Student: How does a small helical protein grip a surface made largely of loops, where arginines and exposed backbone lie among tryptophans and a methionine? That is the problem posed by this site on a DUF4326 domain-containing protein from Streptomyces.

The target is: MPTRTQRRRTAGWRAPDNTKYVGRGTRYGNPYMVVRTTDGSYAIPAAEQNGKWPTFDYENDARQEAVRLYRQHLADNLDLVGRARRELAGHNLMCWCPEDSPCHADVLLRVAAIPDGAGVCSHCWHWEGNPNVYRACPDCGRPWDHVLPQAAP

The starting minibinder is: DFIEELIRLAEKYDPESVEVIKKYGESHKEVVKILYEQYIDEILAFDPEIAKNLLRMFVKYLKALVRYENQ

Tutor: It has to accommodate charged, polar and greasy groups side by side, here using its third and fourth helices. All structures and outcomes we discuss are computed, with a prediction rather than an experiment deciding each verdict. Each mutant is compared with the working design, meaning the best binder so far.

Student: What happens with the binder swaps p.Gln38Trp and p.Ala64Trp?

Tutor: Predicted binding is reduced. In helix 3, Gln38 hydrogen-bonds to the backbone of target Val34 and Arg36, whereas tryptophan only rests against them. In helix 4, Trp64 keeps alanine's contact with target Trp53 and adds Pro45 and Ala46. Binder Leu44 also loses target Arg9. The added bulk brings no net benefit, so we keep the starting design.

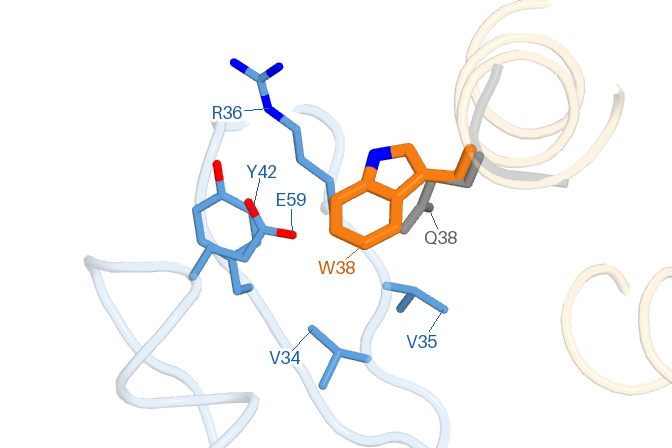
The p.Gln38Trp swap near target Val34 and Arg36, with the old side chain gray, the new one orange and target residues blue. Here and below, any dashes link polar atoms that lie close in one sampled model; the text counts only contacts that most of the models share.

Student: What about p.Val31Ile with p.Leu54Glu?

Tutor: The modelled interaction gets weaker, and the mutant cannot be placed reliably. Binder Val31 only grazes target Thr38, while Leu54 lies against target Arg24 and Gly25. Burying a charge there may be costly even beside an arginine, though the swaps cannot be judged separately.

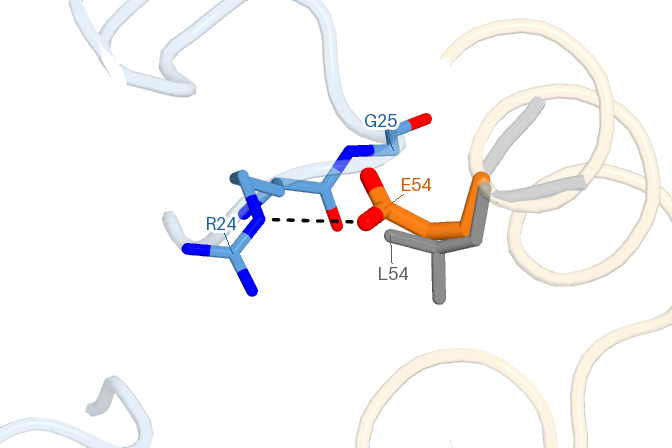
The p.Leu54Glu swap beside target Arg24 and Gly25.

Student: And p.Tyr39Arg with p.Ala45Glu?

Tutor: The predicted effect is strongly negative, leaving no trustworthy arrangement of the complex. In the working design, Tyr39 touches target Met33 and Ala45 touches target Trp96. Both swaps bring charge toward hydrophobic side chains, a plausible source of trouble.

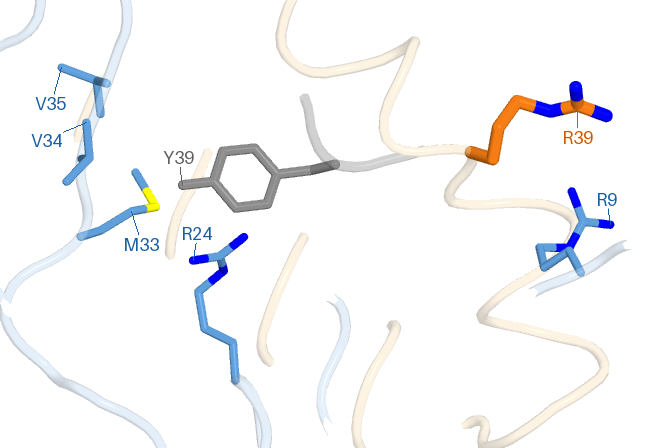
The p.Tyr39Arg swap, overlaid on the earlier pose, near target Arg24 and Met33.

Student: How do p.Glu37Arg and p.Ala45Pro fare?

Tutor: Predicted binding is essentially unchanged. Binder position 37 gives up a faint contact with target Arg36. Pro45 brushes target Arg7 instead of sitting on Trp96, and binder Leu44 leaves target Arg9. These contacts appear dispensable in this combination, but without a gain neither swap is kept.

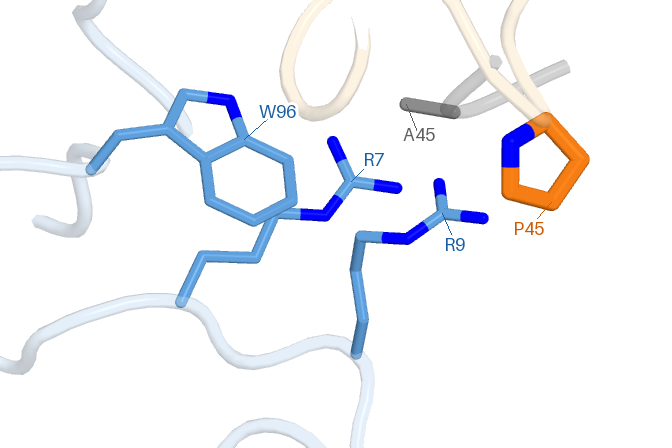
The p.Ala45Pro swap among target Arg7, Arg9 and Trp96.

Student: What comes of p.Leu54Tyr plus p.Ala64Phe?

Tutor: This mutant has reduced predicted binding. Tyr54 keeps leucine's contact with target Arg24 but loses Gly25, while Phe64 reaches target Pro45 as well as Trp53. Other contacts shift, with binder Leu65 moving from target Trp53 to Val35. The larger rings may disturb how helix 4 settles.

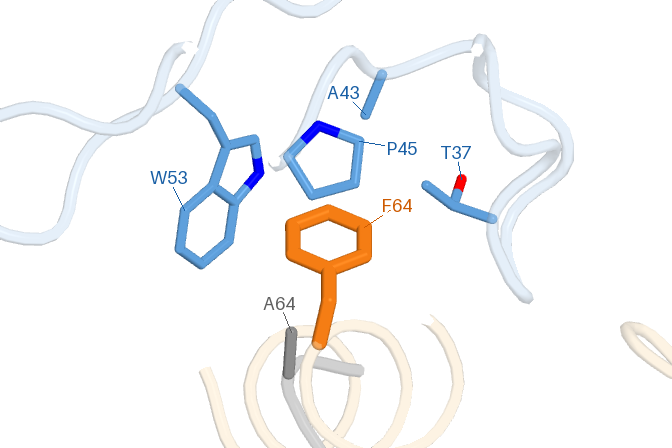
The p.Ala64Phe swap near target Pro45 and Trp53.

Student: Suppose the swaps are p.Gln38Glu and p.Leu44Tyr.

Tutor: The predicted effect is about neutral, so the working design stays. Glu38 trades glutamine's backbone hydrogen bonds for a salt bridge with target Arg24 and contact with Met33. Tyr44 loses leucine's hold on target Arg9, while binder Arg67 pairs with target Glu48. Gains and losses may cancel.

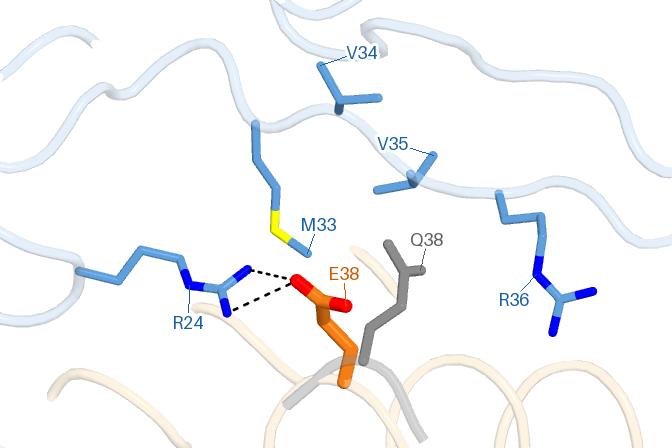
The p.Gln38Glu swap with target Arg24, Met33, Val34 and Arg36.

Student: What do p.Glu30Ser and p.Ile50Val do?

Tutor: They leave predicted binding much the same and are not retained. Ser30 loses a marginal contact with target Thr38. Ile50 nestles against target Tyr21 and Thr26, which the shorter valine only skims, suggesting some tolerance for looser packing there.

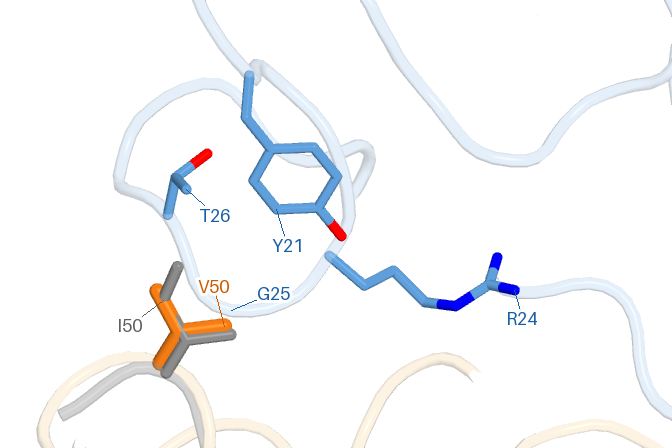
The p.Ile50Val swap beside target Tyr21, Gly25 and Thr26.

Student: And p.Leu54Lys together with p.Leu65Arg?

Tutor: The modelled interaction gets far weaker, and the new contacts cannot be read with confidence. Binder Leu54 covers target Arg24 and Gly25, and binder Leu65 meets target Trp53. Both become positively charged, so lost hydrophobic packing and repulsion from Arg24 are reasonable suspects.

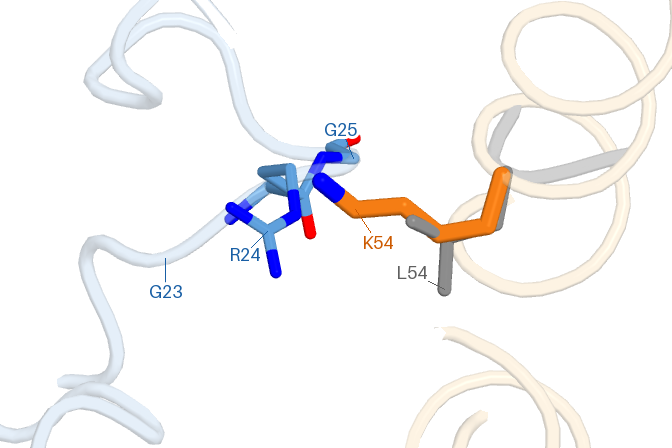
The p.Leu54Lys swap, superimposed on the earlier pose, by target Arg24 and Gly25.

Student: How about p.Glu42Asp with p.Tyr68Ile?

Tutor: Predicted binding is reduced, and the mutant's placement is uncertain. Binder Glu42 forms a salt bridge with target Arg24 and touches Trp96, while binder Tyr68 leans on target Trp53. Aspartate keeps the charge but may fall short, and isoleucine lacks an aromatic face. Either could matter.

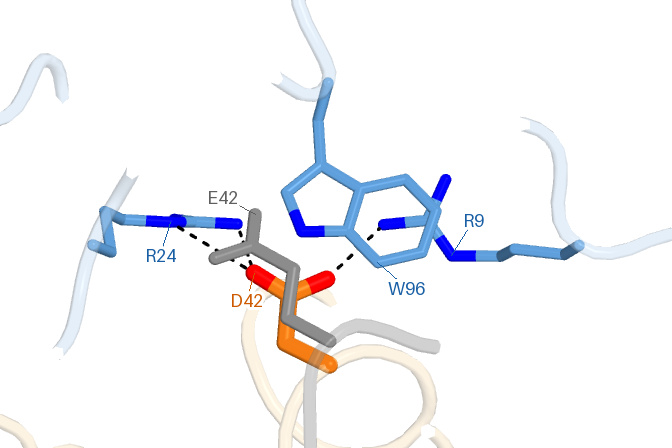
The p.Glu42Asp swap among target Arg9, Arg24 and Trp96.

Student: What follows from p.Leu35Met and p.Gln38Arg?

Tutor: A large reduction in predicted binding, with no dependable docking. Binder Leu35 only lightly touches target Met33 and Val35, but Gln38 bonds to the target backbone. Arginine there might crowd the backbone or be repelled by target Arg24 and Arg36, though methionine could contribute too.

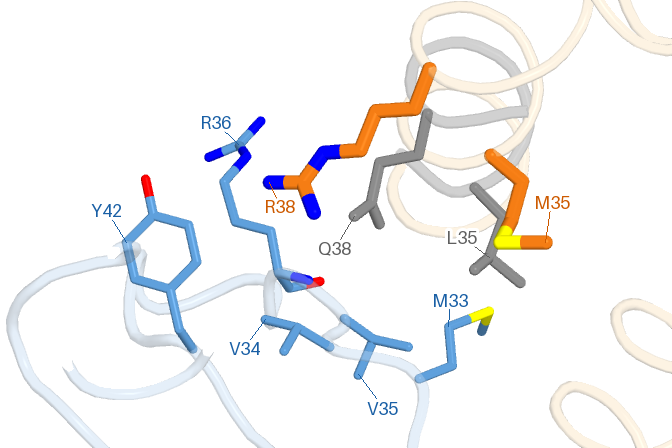
The p.Gln38Arg and p.Leu35Met swaps, overlaid on the earlier pose, along target Met33 to Arg36.

Student: What is the result of p.Glu37Gln with p.Tyr61Phe?

Tutor: The predicted effect is negative. Phe61 still fits against target Met33, Val35 and Pro45, but lacks the hydroxyl that bonds to the backbone of target Pro31. That is a plausible cause, although Gln37 also loses a glancing contact with target Arg36, and binder Ile50 slips off target Tyr21.

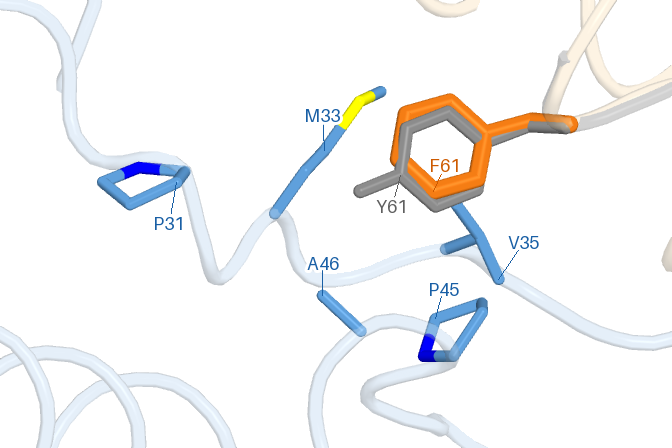
The p.Tyr61Phe swap with target Pro31, Met33, Val35 and Pro45.

Student: And p.Ile34Tyr with p.Asn53Leu?

Tutor: The modelled interaction holds about steady, so we still have the starting design. Binder Ile34 touches target Arg36 and Thr38, whereas Tyr34 spreads over target Val34, Val35, Arg36 and Tyr42 and hydrogen-bonds to Glu59. Leu53 forfeits asparagine's bond to the backbone of target Gly25. Among other shifts, binder Tyr61 loses its bond to target Pro31, so the new contacts may merely compensate.

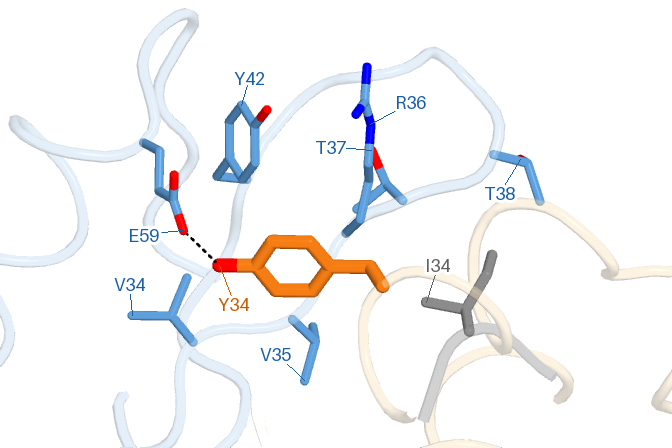
The p.Ile34Tyr swap near target Arg36, Tyr42 and Glu59.

Student: What about p.Phe46Glu with p.Met57Ile?

Tutor: Predicted binding is improved, and this mutant becomes the working design. Position 46, in a binder loop, has no lasting target contact before or after. Met57 lies against target Arg24, while Ile57 just brushes target Gly25 and Met33. These contacts do not explain the gain, and neither swap can take sole credit.

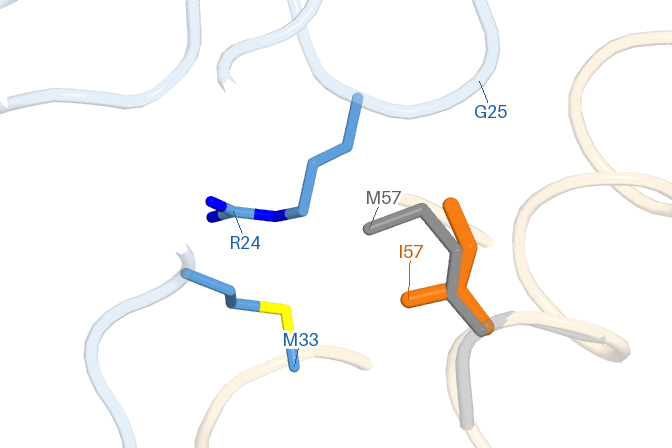
The p.Met57Ile swap beside target Arg24, Gly25 and Met33.

Student: On that background, how do p.Tyr61Trp and p.Glu69Thr fare?

Tutor: The modelled interaction weakens, so both are dropped. Trp61 keeps target Met33 and Pro45 and adds Ala46, but loses Val35 and the bond to Pro31. Thr69 loses glutamate's hydrogen bond to target Thr38 and hardly reaches it. Either missing bond could contribute.

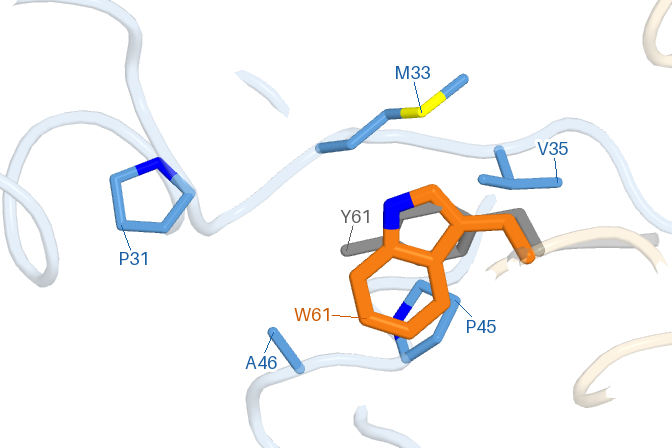
The p.Tyr61Trp swap with target Pro31, Met33, Pro45 and Ala46.

Student: And p.Ile34Trp plus p.Glu42Lys?

Tutor: Predicted binding is sharply reduced, with no reliable bound structure. Lysine puts a positive charge where binder Glu42 pairs with target Arg24, probably turning attraction into repulsion. Tryptophan might also fit poorly where binder Ile34 meets target Arg36 and Thr38.

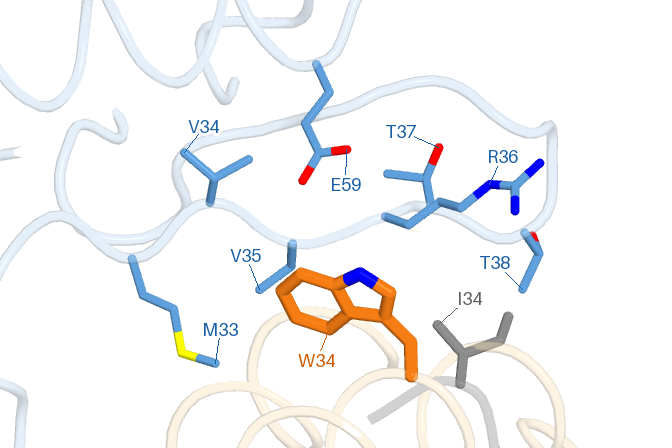
The p.Ile34Trp swap near target Arg36, Thr38 and Glu59.

Student: What happens with p.Glu30Lys and p.Tyr39Leu?

Tutor: The predicted effect is strongly positive, and both swaps join the working design. Binder position 30 touches target Thr38 as either residue. Tyr39, in this background, contacts target Arg24 and Met33 and bonds to the backbone of Val34; leucine keeps the packing without the bond. Binder Gln38 gains target Met33 and loses its bond to Arg36. Perhaps the smaller leucine lets helix 3 settle better, but the contacts alone hardly explain so large a gain.

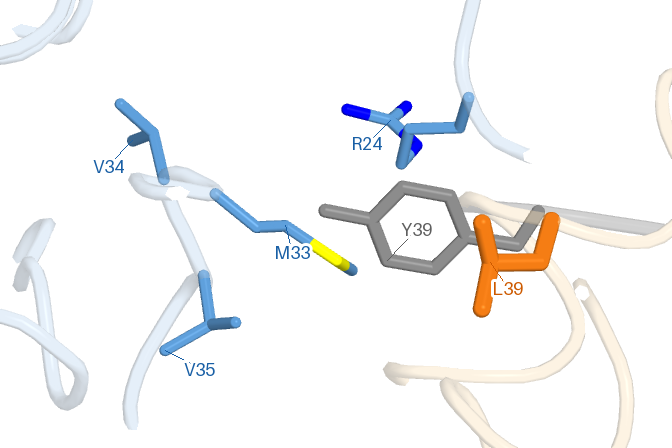
The p.Tyr39Leu swap beside target Arg24, Met33 and Val34.

Student: What do p.Leu39Tyr and p.Ile57Leu do?

Tutor: They make the modelled interaction much weaker and are not kept. Tyr39 touches target Arg24 and Met33 just as leucine does. Binder position 57 stays peripheral, grazing target Arg24 and Gly25 instead of Gly25 and Met33. Since binder Lys30 remains, this supports a preference for Leu39, although the accompanying swap prevents a clean test.

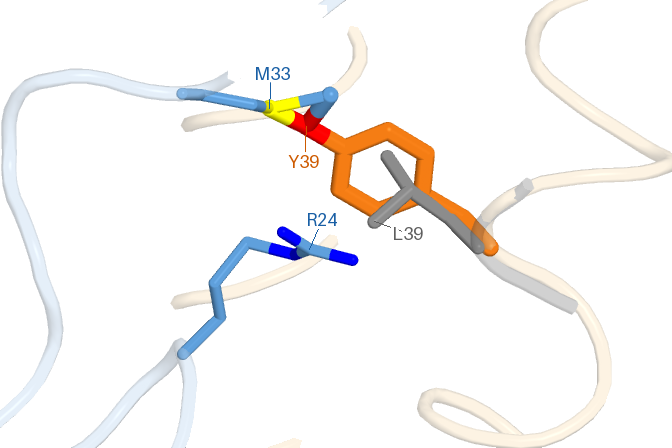
The p.Leu39Tyr swap beside target Arg24 and Met33.

Student: Which design comes out best overall?

Tutor: The one carrying p.Glu30Lys, p.Tyr39Leu, p.Phe46Glu and p.Met57Ile. Its predicted binding is greatly improved over the start, and its interface is modelled with confidence.

Its sequence is: DFIEELIRLAEKYDPESVEVIKKYGESHKKVVKILYEQLIDEILAEDPEIAKNLLRIFVKYLKALVRYENQ

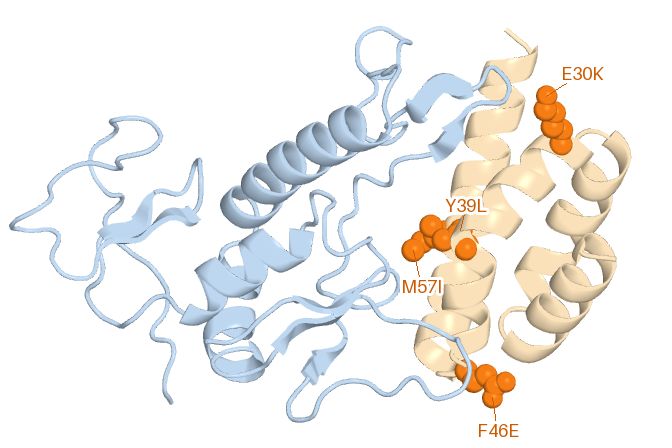
The whole final complex, with the target pale blue, the binder pale orange and side chains that differ from the start as orange spheres.

Student: So what does this target want from a binder?

Tutor: On helix 3, the predictions favor acids facing the target's arginines, with Glu42 at target Arg24 and Asp41, never varied, at target Arg9. They favor a compact hydrophobic residue, Leu39, against target Arg24 and Met33, beside a polar Gln38 that bonds to the backbone of target Val34.

On helix 4, they favor Leu54 over target Arg24 and Gly25, and Tyr61 with both its ring and its hydroxyl, which reaches target Pro31. Binder Ala64, Leu65 and Tyr68 offer small, aliphatic and aromatic surfaces to target Trp53, while binder Glu69 hydrogen-bonds to target Thr38. Binder Lys30, Glu46 and Ile57 belong to the favored combination, though their roles are unclear.

Because the swaps come in pairs, each preference is an inference. With that caution, the predictions favor avoiding positive charge at binder positions 38, 39 and 42, charge at 54 and 65, a shorter acid at 42, and large rings at 54 and 64.